Designing a minibinder against a Cx9C domain protein

The target is the IMS import disulfide relay-system CHCH-CHCH-like Cx9C domain-containing protein from Araneoidea.

Target sequence: MKSTTSLFSRPSNRDESIREGKAMKIVNSHCSSLMERYTKCVENFPNVWNTACSHQRHELARCSETHPIMMKAKIKCTSVFQKYEECHRRYPEDHSRCSIRFSDFLNCVDTVVENSS

Starting binder sequence: MKKRFYEDVDAFAEILLVYLIAELAKKMPPDERRRYLRAAKSFVSGGLSEYRDDFEKLFEEILEEEE

Here is the predicted structure of the unmutated complex.
């Protein structure tokens, strides 16, 4: 099995495969063409991507704001995010003090993503 | 003042988007993984520089798996 050719890139395992495919479909299909265009733009303009790819970056960011998972995460995880931003304001010279708050935020988001798939 | 340069997109949404790009990169072959991580790093450098240190740890873990 593990032939590693792209011809066999479709996993078909049980729950993990279904969960991964569903989450990837949700994220990719809603904004996937914009994500692909942005990543290719950065690849094509590695030294000037900040100006050359600003349109693609803005379009992707706007799409992500309306993404169903993003909207759910905002509802469920805003208080955790606010604590993370508060920490950054309190300790601007030592971001390592905020790593737990960042982890709390990412864990909250992971829960939302898993429940949505 | 190396804060966010954008004013019309919420930092919450941009940080989450970068995280989701990194999570997708973990599931990609090495060539695609590098492309997506480069895009994620570029996104952070372009408007989320104050959060870069937190994302660097995440990106380093993914890159270690590559090599």

All structures here, and all judgments of whether an edit helps, harms or preserves binding, are computed rather than measured.

What does Y6F+K27H+Y36R+A39L do to the starting design? The modelled interaction stays about as strong, so the start remains the current lead, the design on which the next step builds. The binder's Phe6 finds target His58, and its Leu39 reaches target Val42 but loses a backbone hydrogen bond to target Tyr38. Meanwhile, binder position 27 lets go of target Glu20 and Met24, and position 36 gives up a hydrogen bond to target Glu36. Gains and losses may cancel.

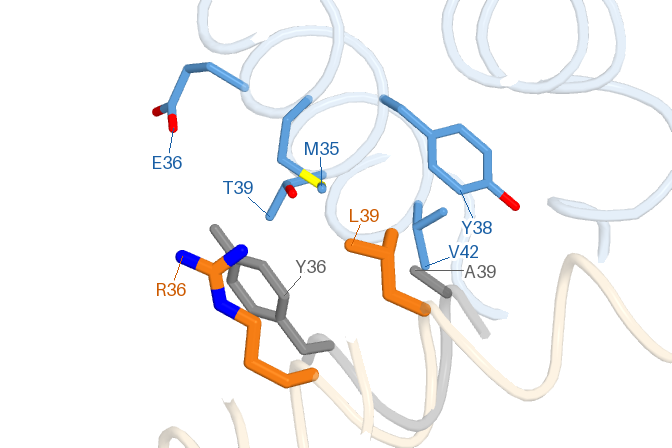
A39L+Y36R beside target Met35, Glu36, Tyr38, Thr39 and Val42, with old side chains gray, new ones orange and target residues blue. Here and below, any dashes link polar atoms that lie close in one sampled model; the text counts only contacts that most of the models share.

Does removing a negative charge with D54T matter? The prediction hardly moves, and the edit is dropped. In the binder's fourth helix, Asp54 hydrogen-bonds to target Tyr84 and His88. Threonine, whose hydroxyl can also form such bonds, keeps the one to His88 and leans on target His95, which suggests that the charge is dispensable.

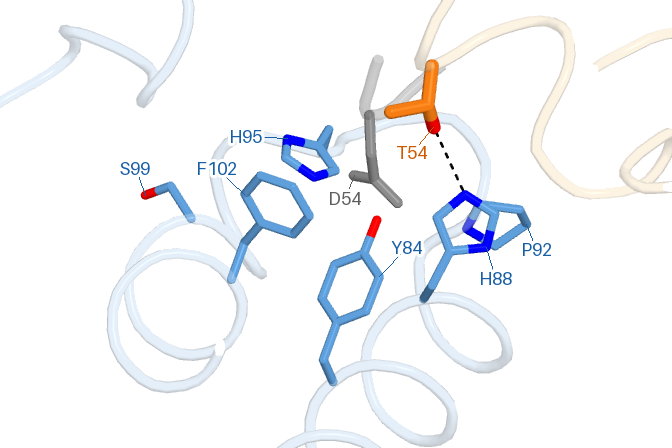
D54T near target Tyr84, His88, His95 and Phe102.

How does F12I+L20N fare in the binder's second helix? It comes out level in the prediction, leaving the current lead in place. Binder Phe12 lies among target Ala73, Lys74, Cys77, Phe81 and Phe105. Isoleucine retains the lysine and both aromatic partners, so a branched hydrocarbon appears able to replace the ring. Binder Asn20 meets target Met24, whereas the leucine only grazes target Met70.

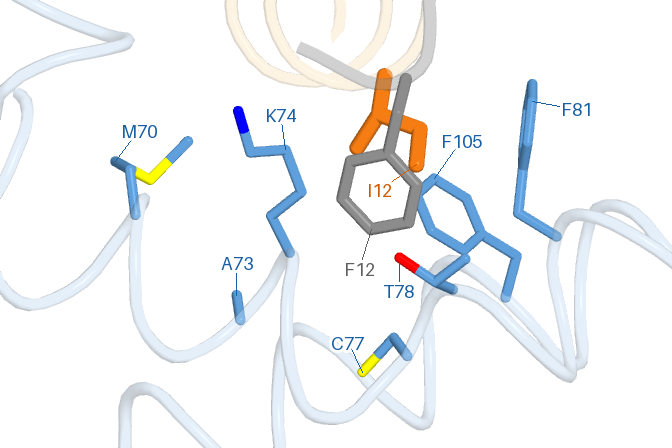
F12I among target Lys74, Cys77, Thr78, Phe81 and Phe105.

What follows from L17I+Y36S+S42T+Y51R? The design is far less likely to bind, by the model, and is discarded. In the current lead, binder Leu17 rests on target Leu60, Ala61 and Ser64, and binder Ser42 on target Val42 and Trp49. The binder's Tyr36 and Tyr51 hydrogen-bond to target Glu36 and Glu85, respectively. The variant cannot be placed reliably on the target, so its contacts are unknown. Disturbing several patches together may be the cause, but no single edit can be blamed.

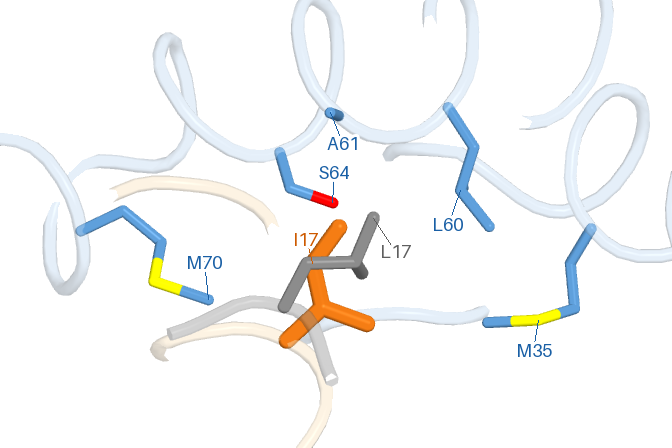
L17I with target Leu60, Ala61 and Ser64.

And what of D54S, which puts a smaller side chain where threonine was tried? Predicted binding is essentially unchanged, so aspartate stays. Like threonine, the serine hydrogen-bonds to target His88 and touches target His95 while releasing target Tyr84 and Phe102. These short polar residues seem interchangeable here.

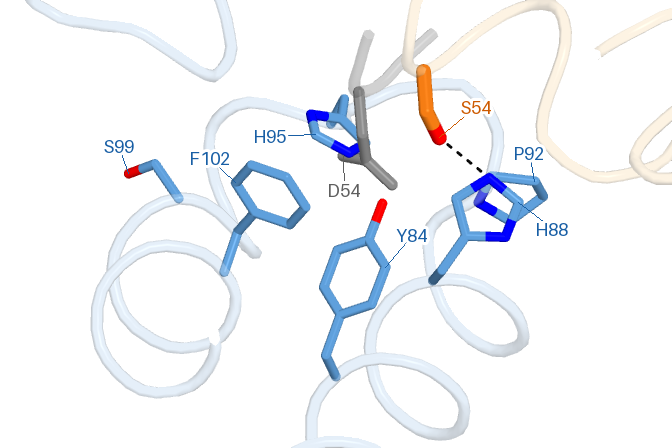
D54S beside target Tyr84, His88, His95 and Phe102.

What is the effect of M1Q+A13S? The modelled interaction gets stronger, and this design becomes the current lead. Binder Ala13 simply rests against target Glu65, whereas serine adds hydrogen bonds to target Glu65 and Lys74 and contact with target Met70. A salt bridge also appears between binder Asp8 and target Arg62. The binder's first residue has no lasting contact in either form, making Ser13 the likelier contributor, although it is not tested alone.

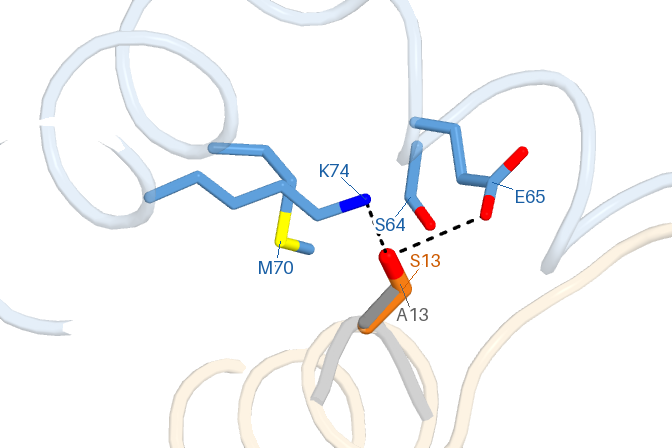
A13S among target Ser64, Glu65, Met70 and Lys74.

Where does F5V+R35K leave the design? It finishes roughly even in the prediction, and neither edit is kept. Binder position 5 makes no sustained contact either way. Binder Arg35 forms a salt bridge with target Glu36 and a hydrogen bond with target Thr39, while lysine, despite its equal charge, retains only the packing against target Glu43. The contacts do not explain why this costs so little.

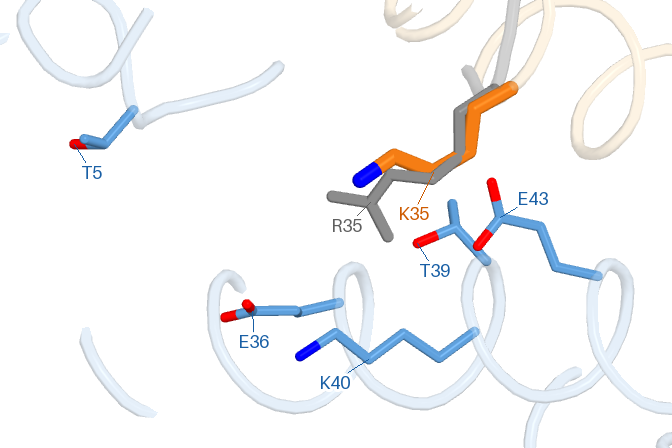
R35K near target Glu36, Thr39 and Glu43.

How does the complex respond to D10N+L24M? Its predicted stability is about the same, and the current lead stands. Neutralizing binder Asp10 removes a salt bridge to target Lys74, but also relieves a close approach to the like-charged target Glu65, so the effects may offset each other. The binder shifts, and its new methionine reaches the target's Met24 from a position that had no steady partner.

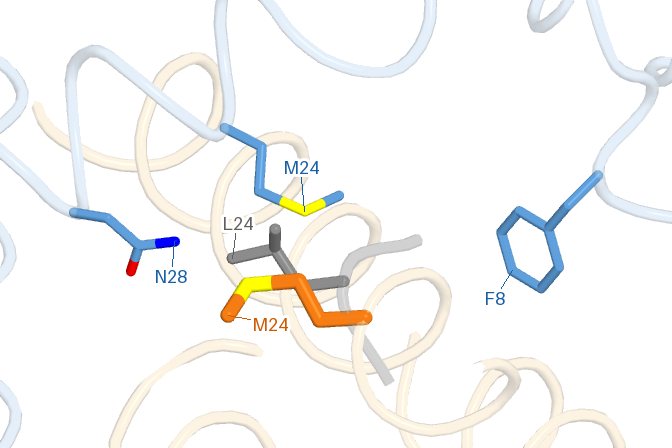
Binder edit L24M with target Phe8, Met24 and Asn28.

What happens when L20A+L24T shortens two leucines? The pair is predicted to stabilize the complex, and both edits are carried forward. Neither leucine does much at the interface in the current lead. With the smaller residues the binder settles differently, its Ala20 against target Val27 and its Thr24 hydrogen-bonded to target Asn28. Less bulk may let the second helix sit more snugly, though the share of each edit is unknown.

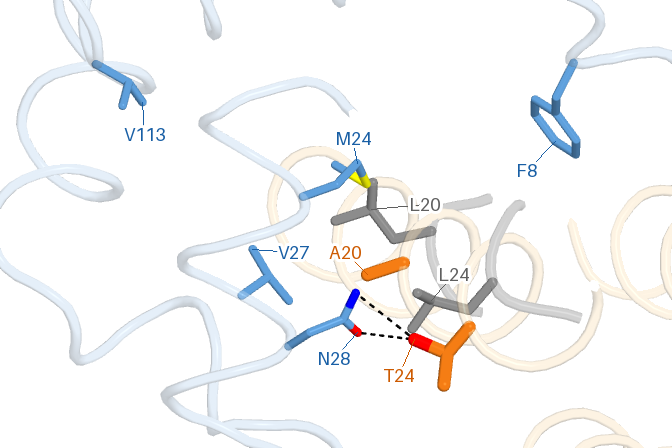
L20A+L24T facing target Met24, Val27 and Asn28.

What does D10N+L17F make of this arrangement? The modelled interaction gets much weaker, and the pair is rejected. Binder Asn10 loses the salt bridge to target Lys74. Binder Phe17 adds target Met35 and Ser64 to the leucine's partners, target Cys31 and Leu60, but binder Thr24 loses its bond to target Asn28. Since D10N was tolerated in an earlier combination, suspicion falls on the ring, which may be too bulky for this site. That earlier design was different, so the inference is tentative.

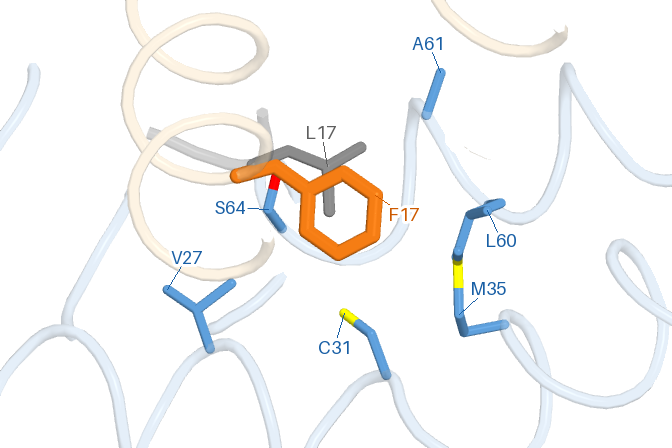
L17F among target Cys31, Met35, Leu60 and Ser64.

What if F12E swaps an aromatic ring for an acid? The design is about as likely to bind, by the model, and phenylalanine is retained. Glutamate still lies against target Lys74, Phe81 and Phe105, and it hydrogen-bonds to target Thr78 as the binder moves. That bond may make up for lost packing on target Ala73, Cys77 and Val109.

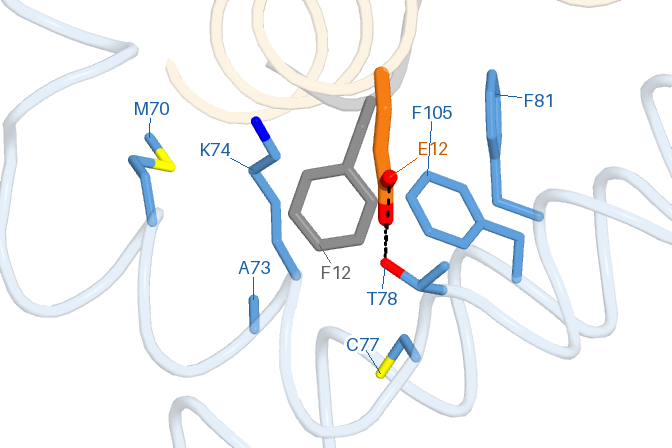
F12E beside target Lys74, Thr78, Phe81 and Phe105.

How does S42A, the removal of a hydroxyl from the third helix, turn out? It comes out ahead in the prediction and joins the current lead. Serine hydrogen-bonds to target Tyr38 and touches target Trp49. Alanine gives up the bond and nestles against both target Val42 and Trp49, suggesting that a small nonpolar group suits this greasy patch. Salt bridges also form from binder Glu14 to target Arg57 and from binder Arg35 to target Glu36, so some of the benefit may be indirect.

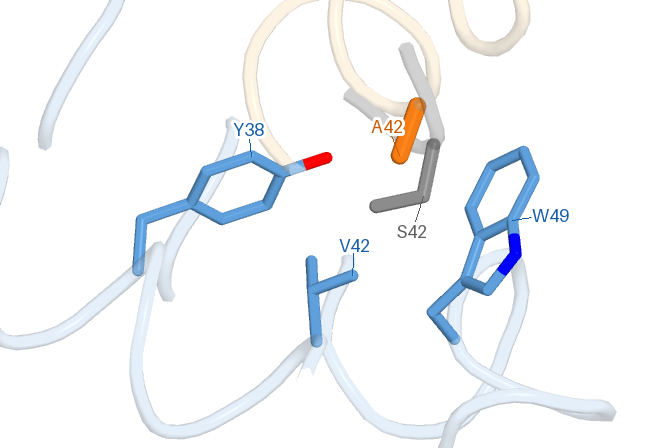
S42A next to target Tyr38, Val42 and Trp49.

Does D54M+L58Y make a difference in the fourth helix? The modelled interaction holds steady, and the edits are set aside. Binder Met54 stays against target Leu7 and His95, with a backbone hydrogen bond to the latter, but lacks the aspartate's bond to target His88. Binder Tyr58 touches target Phe8 just as leucine does, so its ring finds no new partner.

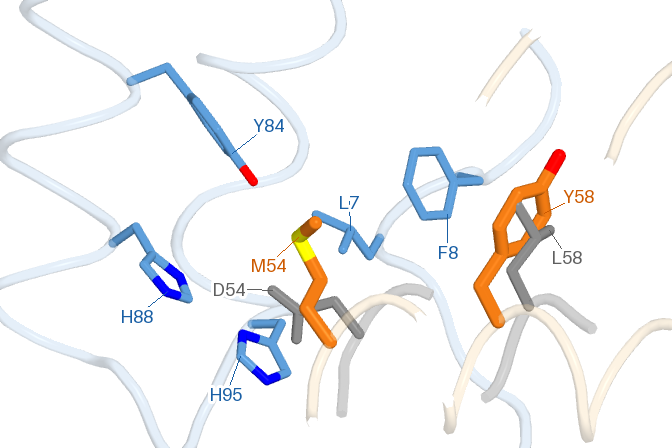
D54M+L58Y near target Leu7, Phe8, His88 and His95.

What comes of combining S13F+E23V+D54M+I62V? By the model, this design is more likely to bind, and it takes over as the current lead. Binder Phe13 trades the serine's hydrogen bond to target Glu65 for broad packing across target Ser64, Glu65, Met70, Met71 and Lys74. Binder Val23 settles on target Ile18 and Glu20, removing an acid from the vicinity of another. Binder Val62 only brushes target Ile18, and binder Met54 keeps target His95. The added packing at positions 13 and 23 is a plausible cause, but this step isolates neither.

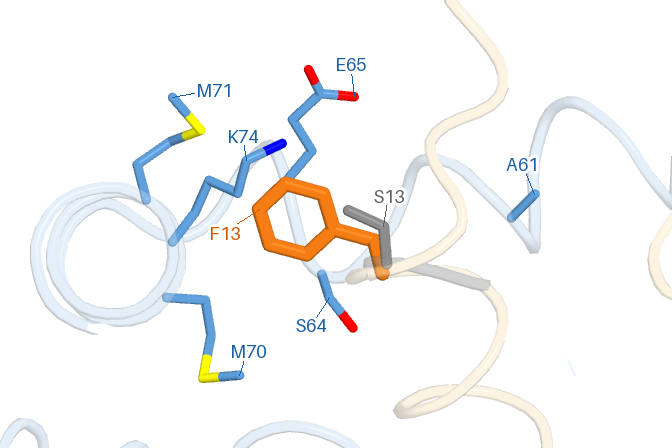
S13F among target Ser64, Glu65, Met70, Met71 and Lys74.

What do the new charges of T24K+G46D bring? They are predicted to stabilize the complex, and both enter the current lead. Binder Gly46, having no side chain, scarcely reaches the target. Aspartate lies against target Trp49, Asn50 and Arg57 and forms a salt bridge with the arginine. Binder Lys24 loses the threonine's hydrogen bond to target Asn28 but lays its long chain against that residue and target Met35. The charge pairing is an attractive explanation, though either edit could contribute.

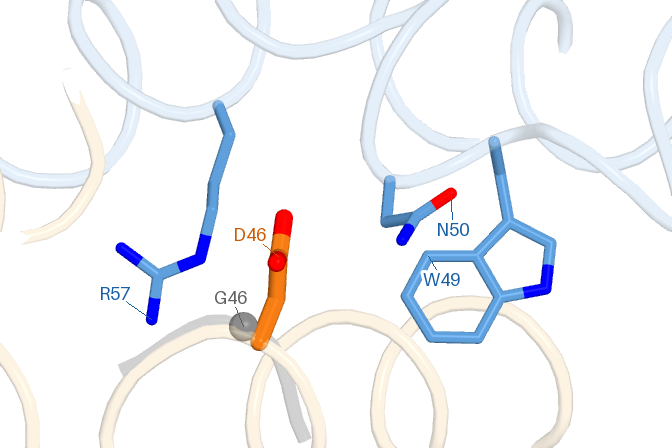
G46D beside target Trp49, Asn50 and Arg57.

How does G47Y, at the neighboring glycine, compare? It falls behind in the prediction and is not adopted. The glycine hardly meets target Arg57, while tyrosine contacts target Arg57 and Ala61 and hydrogen-bonds to target His58. However, binder Glu14 loses its salt bridge to Arg57, and binder Phe43 loses its backbone hydrogen bond to that arginine and its contact with target Leu60. The ring seems to disrupt more than it adds, and the loop may also need glycine's flexibility.

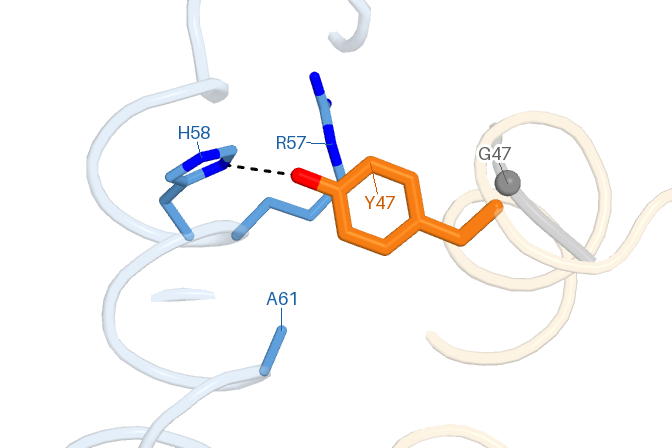
G47Y near target Arg57, His58 and Ala61.

The best design overall carries M1Q+A13F+L20A+E23V+L24K+S42A+G46D+D54M+I62V. It comes out far ahead of the start in the prediction, and its interface is modelled with confidence.

Final binder sequence: QKKRFYEDVDAFFEILLVYAIAVKAKKMPPDERRRYLRAAKAFVSDGLSEYRDMFEKLFEEVLEEEE

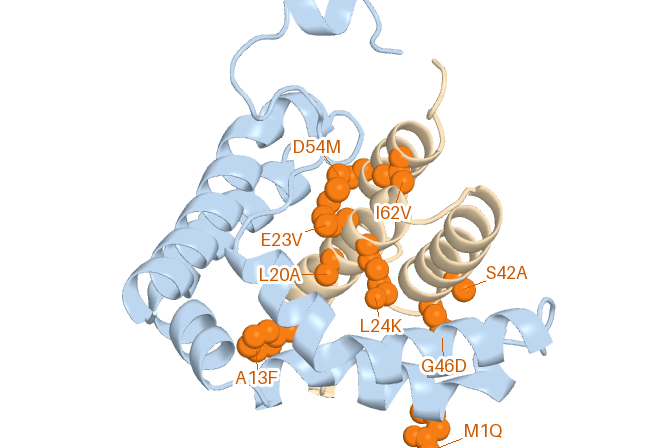
The whole final complex, with the target pale blue, the binder pale orange and side chains that differ from the start as orange spheres.

What, then, does this target want from a binder? The predictions favor a largely nonpolar face on the second helix, with side chains sized to their sites. Binder Phe12, Ile15 and Leu16 cover the patch around target Phe81, Phe102 and Phe105, although position 12 also tolerates isoleucine or glutamate. Binder Phe13 spreads over target Met70 and Met71, and binder Leu17 meets target Leu60. Further along, the favored combinations place a small Ala20 by target Val27, Tyr19 and Val23 by target Ile18, and threonine or lysine at position 24 by target Asn28.

On the third helix, the predictions favor alanine at position 42 against target Val42 and Trp49, and an acid at 46, which joins binder Glu14 and Phe43 around target Arg57. Binder Arg35 and Tyr36 meet target Glu36, though lysine is tolerated at 35. Beyond that helix, binder Tyr51 rests on target Tyr84 and His88, and position 54 accepts varied side chains.

The predictions argue against a bulky residue at binder position 47 and, less certainly, against replacing Leu17 or altering several established contacts at once. A side chain that touches more of the target can still lower predicted binding when its neighbors lose their own contacts.